The binder covered a largely helical surface of an HTH LytTR-type domain-containing protein from Lachnospiraceae. Nonpolar side chains from the helices and from a neighboring strand and loops lay among several lysines and arginines, so the site was both greasy and positively charged. All structures and binding changes described here were computed from modeled interfaces, and none was measured.

Target sequence: MKINQFRDPGLEEDYMDVHYREYNDEIRRILALTESGNTLWGKREGVQSCLSPEEIYYFETVDRKCFACLKEEVYQVEFGIQSAVERFGPLGFVRISKSAAVNVYKVRQLTADMNMRMQLLLDNGEKVVLNRSYKNEFLQFIKERRMQK

Starting design, a 92-residue minibinder: HLTRQERLLRIIIMFYIDDFNEEYKDKGEYVESAEVYEKDGIKYLKLFVKDLFTGETAEITMDQNYNISSKGGVPVTEEYRKLAELSMKFIN

Predicted complex (target, then binder):
Amino acid sequence: MKINQFRDPGLEEDYMDVHYREYNDEIRRILALTESGNTLWGKREGVQSCLSPEEIYYFETVDRKCFACLKEEVYQVEFGIQSAVERFGPLGFVRISKSAAVNVYKVRQLTADMNMRMQLLLDNGEKVVLNRSYKNEFLQFIKERRMQK
Amino acid sequence: HLTRQERLLRIIIMFYIDDFNEEYKDKGEYVESAEVYEKDGIKYLKLFVKDLFTGETAEITMDQNYNISSKGGVPVTEEYRKLAELSMKFIN
Repeated sequence: MKINQFRDPGLEEDYMDVHYREYNDEIRRILALTESGNTLWGKREGVQSCLSPEEIYYFETVDRKCFACLKEEVYQVEFGIQSAVERFGPLGFVRISKSAAVNVYKVRQLTADMNMRMQLLLDNGEKVVLNRSYKNEFLQFIKERRMQK
Repeated sequence: HLTRQERLLRIIIMFYIDDFNEEYKDKGEYVESAEVYEKDGIKYLKLFVKDLFTGETAEITMDQNYNISSKGGVPVTEEYRKLAELSMKFIN
């Protein structure tokens, strides 16, 4: 890998351009170093974008790929649900199924889905299913944050 | 819109109601909805309840000092009292 460095005191802000032939493990690790607890990278239509975790409604794994679902947009992320809840748990993300985690601060309402599954109505009108196996974990997560007030 | 803390409170209460309704439907006890409000600096929980056997309804109200009463055709049972007490812990 070739690195060029330039000092330019005239810049309004520091920036970095990453050019690569293929998105491989080396490139992934480099981009991961630029992430913080409040930012992350997501991919949509071949373009990498910087995402704010506070704008994410939920993470979902579909066909072994993890997606960050925002109000109207969906981005692929390079980590799984377990990593998402570990990194972003302090920001309100909790697991709701084997394949999903939700931002509790985006949940508007619970619906009692008859005799099937509990659903969470999100602020954008989407509904996600809270799996029965994760009900107690979800509730404990919320209780802990209510009590820390 | 709701603050983050009000949102968490609302979710907790809805979970307690869902659990209550599942556990006590065989006794005909049912909570249709709930309201949390503040009046003159005092916090309240109001449960809108229904007797599933008779169809009678009531408003069961608990204040932040755990005083409880019913307005309507459904009395304050021990089950309704315990639900209100559990919920009031998170309201205070």

The starting design served as the current lead for the first comparison, R4I+L8F, which changed the binder's first helix. Binder R4 rested against target Y105, while binder L8 lay among target Y105, I142, R145 and R146. When the pair was modeled, the complex was stabilized, and this design became the current lead. I4 still met Y105, and F8 kept the leucine's partners while also reaching target V104. The larger ring may have filled this patch better, although the gain could not be assigned to either mutation alone.

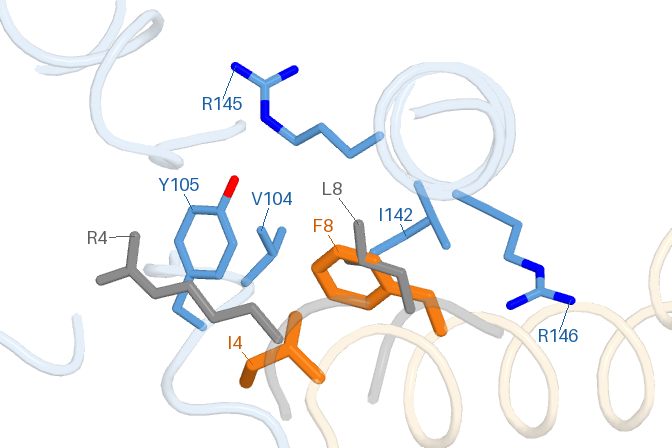
R4I+L8F beside target V104, Y105, I142, R145 and R146, with old side chains gray, new ones orange and target residues blue. Only one of the repeated predictions is pictured each time, with dashes for its possible hydrogen bonds; some don't hold up in repeat predictions, and the text doesn't count them.

I91M altered a residue in the binder's second helix that only grazed target R146. It was predicted to be a neutral change, and the current lead stayed. Methionine made equally little contact, suggesting that this side chain contributed little.

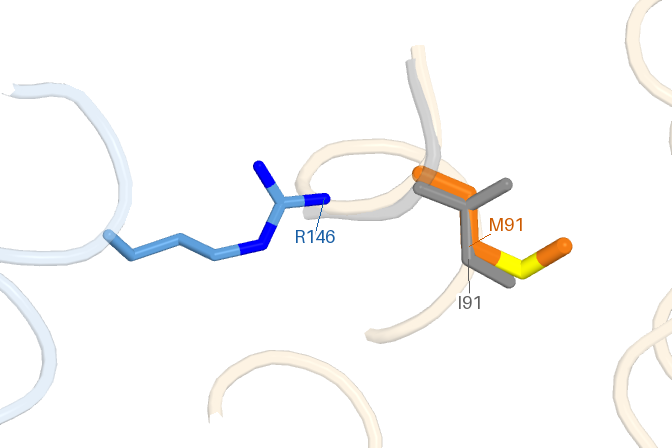
I91M near target R146.

F8R put arginine in place of the binder ring that touched target V104, Y105, I142, R145 and R146. This variant was predicted to bind far less favorably than the current lead. No reliable pose emerged, so its contacts were unknown. A plausible explanation was the cost of stripping water from a charged group among nonpolar residues and other arginines.

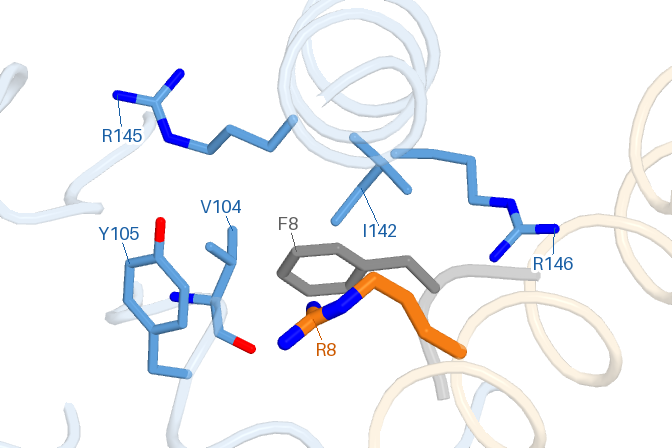
F8R laid onto the earlier design's pose, with target V104, Y105, I142, R145 and R146.

I91Y returned to the binder isoleucine at the fringe of target R146. The predicted outcome was essentially no change in engagement, and I91 was retained. Tyrosine also just brushed R146. Elsewhere, binder Y16 lost its hydrogen bond to target K143 without evident cost.

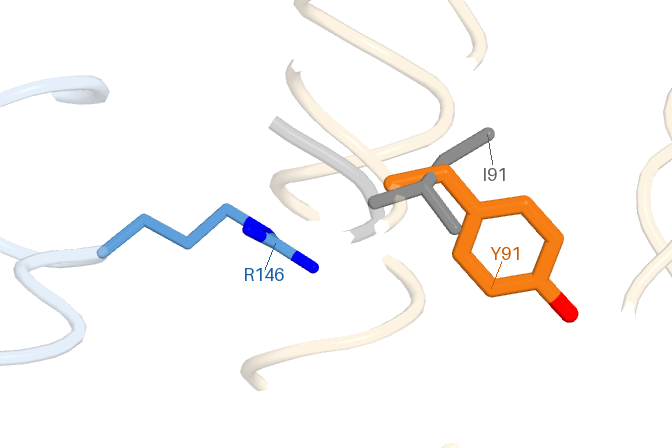
I91Y near target R146.

R7P+F90R changed both helices. Binder R7 lay against target R108 and formed a salt bridge with D123, while binder F90 leaned on target K143 and R146. Computed binding fell sharply, and the pair was set aside. P7 held no steady contact, binder I4 left target Y105, and R90 brought positive charge close to K143. Proline lacks the backbone NH used in helical hydrogen bonding, so distortion, the missing salt bridge and charge repulsion could all have contributed.

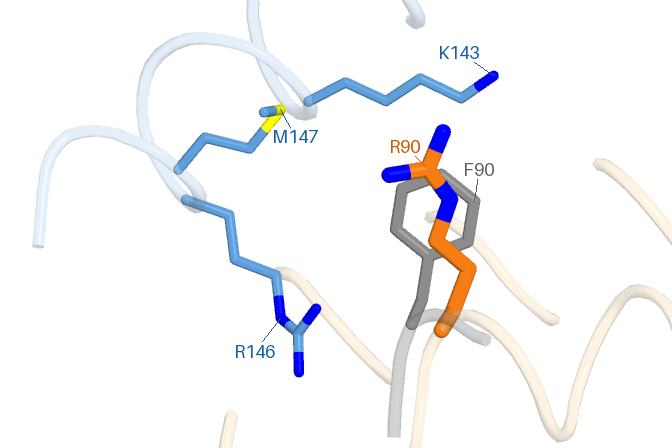
F90R with target K143, R146 and M147.

I11K replaced a first-helix isoleucine that touched target L110. When it was modeled, the complex was strongly destabilized, and the current lead stood. The variant could not be placed with confidence, but the likely problem was a charged amine directed toward a nonpolar surface that offered it no partner.

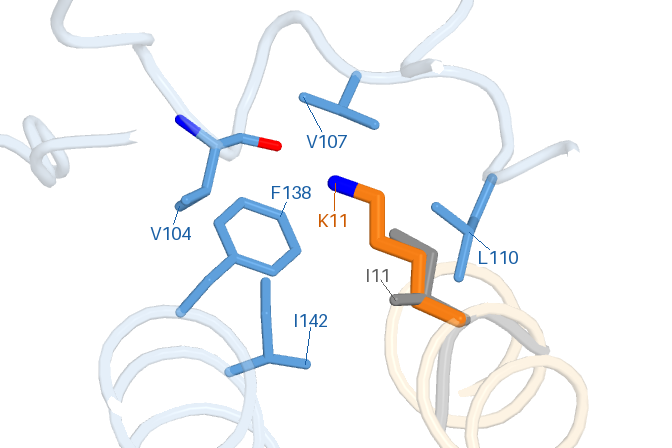
I11K laid onto the earlier design's pose, with target V104, V107, L110, F138 and I142.

In L9R+F15L, the old binder leucine had touched target R146, and the phenylalanine had spread across target L110, M118, L130, K135, F138 and L139. The prediction marked the pair as probably neutral, and neither mutation was kept. R9 sat near the like charge of R146, while L15 gave up M118 and L130. Both mutations might have been harmless, or a benefit from one might have masked a cost from the other.

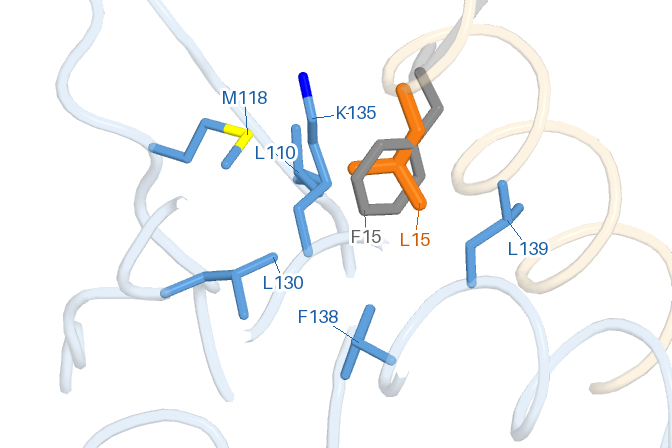
F15L among target L110, M118, L130, K135, F138 and L139.

Q5S+L9W changed binder residues that both rested on target R146. Q5 also hydrogen-bonded to the backbone of target R145 and made a backbone hydrogen bond with R146. The variant was predicted to bind less favorably than the current lead and was dropped. W9 still touched R146 and S5 hydrogen-bonded to it, but the link to R145 was gone. Serine may have been too short, or tryptophan too bulky.

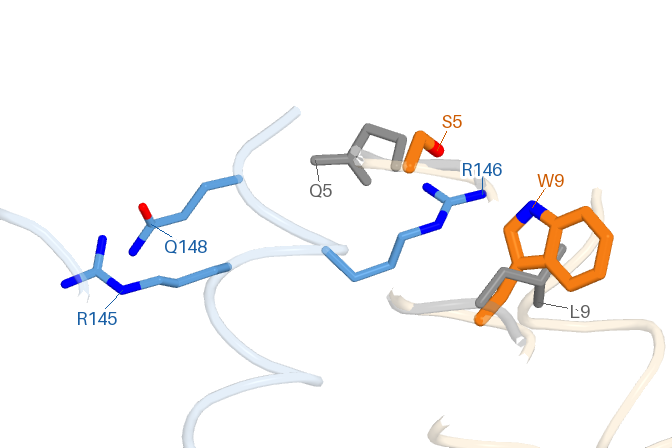
Q5S+L9W with target R145, R146 and Q148.

F15I exchanged the binder ring lying against target L110, M118, L130, K135, F138 and L139 for a smaller, branched side chain. The predicted result was improved engagement, and the design became the current lead. I15 lost M118 and L130 and kept the rest, so the contacts alone did not explain the gain. Perhaps a compact side chain let the helix seat more comfortably.

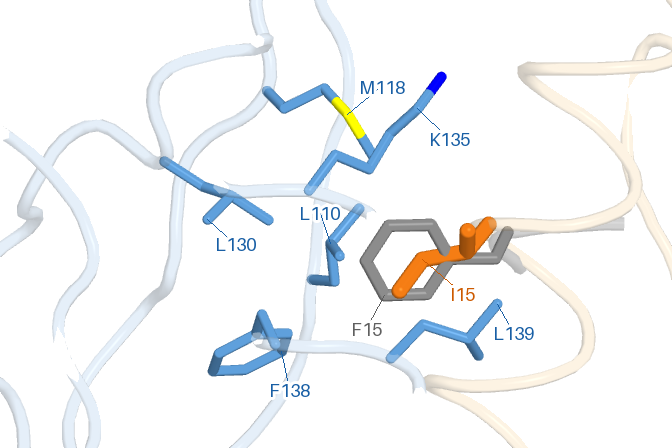
F15I among target L110, M118, L130, K135, F138 and L139.

I15V trimmed one carbon from that isoleucine, which touched target L110, K135, F138 and L139. Computed binding was about unchanged, so I15 stayed. Valine reached only K135 and L139, and binder Y30 picked up target M114. Position 15 apparently did not have to touch every available neighbor.

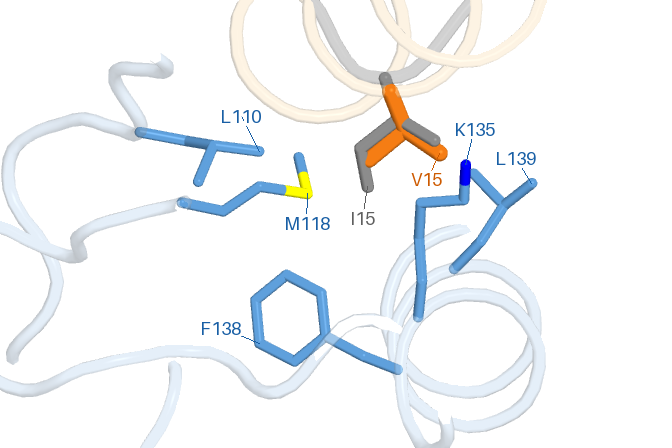
I15V with target L110, M118, K135, F138 and L139.

F90Y added a hydroxyl to a binder residue that, in the current lead, lay against target K143 and M147 and made a backbone hydrogen bond with R146. The modeled complex was about as stable as before, and the mutation was not carried forward. Y90 gained a hydrogen bond to K143 but lost M147. The two effects may have canceled, and a hydrogen bond that competes with water is often worth little.

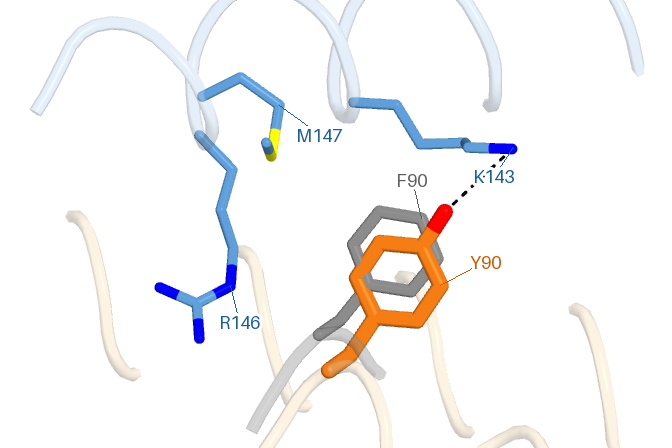
F90Y with target K143, R146 and M147.

F8V shrank the binder side chain spanning target V104, Y105, I142, R145 and R146. It was predicted to be a much worse binder, so F8 remained. Valine touched only I142 and R146, and binder R7 lost a hydrogen bond to the backbone of target V107. Together with F8R, this suggested that position 8 needed both size and nonpolar character.

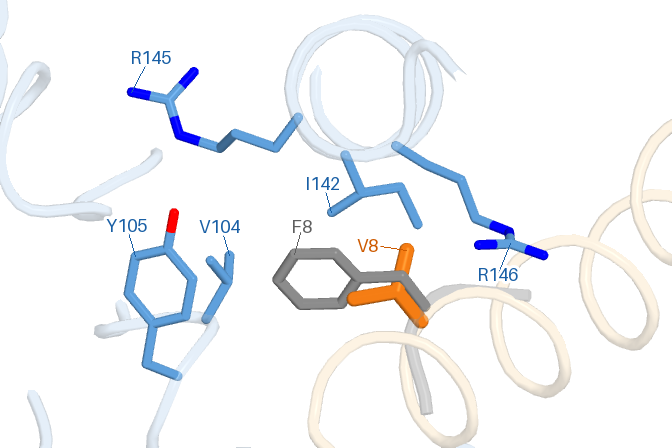
F8V with target V104, Y105, I142, R145 and R146.

I12W+I15L changed neighbors about a helical turn apart. Binder I12 sat against target L139, I142, K143 and R146, and binder I15 against target L110, K135, F138 and L139. The computed outcome was a large loss of engagement, and both isoleucines were kept. L15 preserved its predecessor's partners, whereas W12 lost R146, and binder Q5 and F90 also lost contacts. Crowding by tryptophan seemed the likelier cause, but leucine could also have surrendered the advantage of I15.

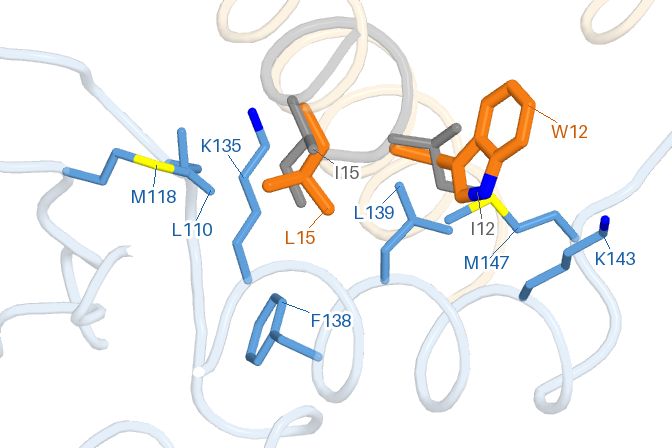
I12W+I15L with target L110, K135, F138, L139 and K143.

F90D put a small acid in place of the binder ring resting on target K143 and M147. Predicted binding increased, making this design the current lead. D90 kept the backbone hydrogen bond with target R146 but gave up the ring's contacts, and binder Y30 met target M114. D90 formed no salt bridge, so the benefit may have come from longer-range attraction to K143 and R146. That reading fitted the neutral tyrosine and the poor showing of the pair containing F90R.

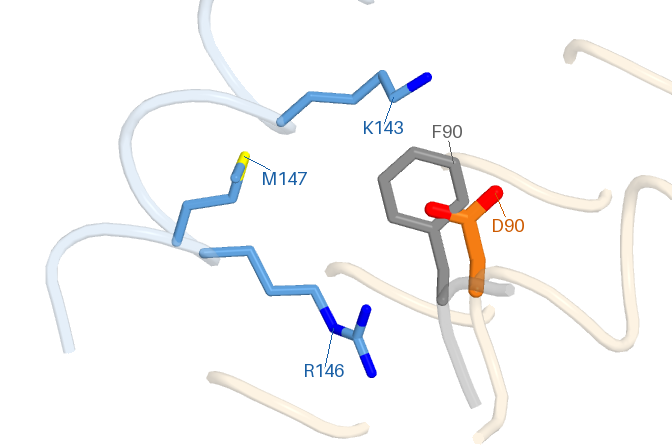
F90D with target K143, R146 and M147.

M14I replaced a binder methionine that touched target L110. The variant was predicted to bind about as favorably as the current lead, which was retained. I14 still met L110. Elsewhere, binder E22 gained a salt bridge with target R132, and binder I11 lost target V107. Either nonpolar side chain seemed adequate here.

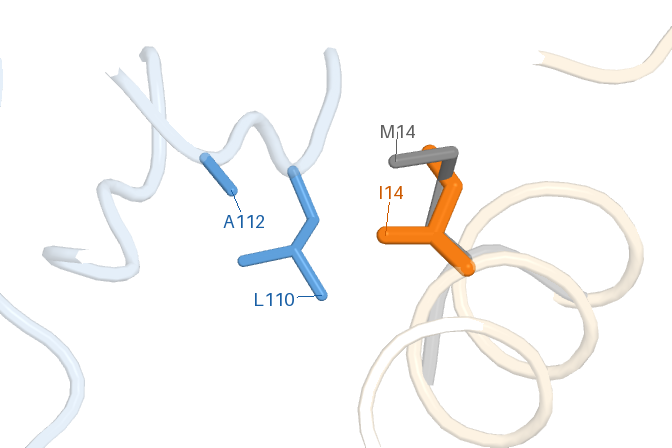
M14I with target L110 and A112.

The best design overall carried R4I+L8F+F15I+F90D. It was predicted to bind far better than the starting design, with a confidently modeled interface.

Final sequence: HLTIQERFLRIIIMIYIDDFNEEYKDKGEYVESAEVYEKDGIKYLKLFVKDLFTGETAEITMDQNYNISSKGGVPVTEEYRKLAELSMKDIN

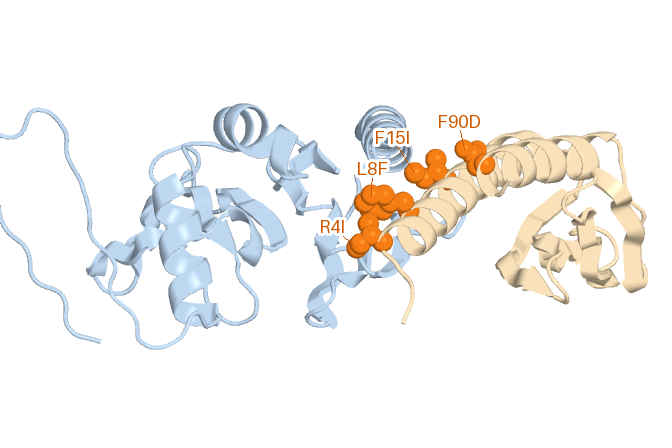
The whole final complex, with the target pale blue, the binder pale orange and the side chains that differ from the start as orange spheres.

The predictions favored a binder whose first helix laid a nonpolar stripe, at positions 8, 11, 12 and 15, along the target. Position 8 did best with a large aromatic ring reaching target V104, Y105 and I142. Isoleucine suited position 11, against target V107 and L110, and position 12, against target L139, I142 and K143. Position 15 favored compact isoleucine or valine over phenylalanine, while positions 14 and 91 tolerated the uncharged substitutions tried.

Around that stripe, the favored design complemented the target's polar groups. Binder R7 paired with target D123, binder Q5 lay against target R146, binder D18 and D19 met target K135, and an acid at binder position 90 sat near the target's basic edge. The predictions argued against positive charge at 8 or 11 and a small side chain at 8. Less certainly, because these were tried only in pairs, they also argued against proline at 7, arginine at 90, tryptophan at 12, and serine at 5 combined with tryptophan at 9.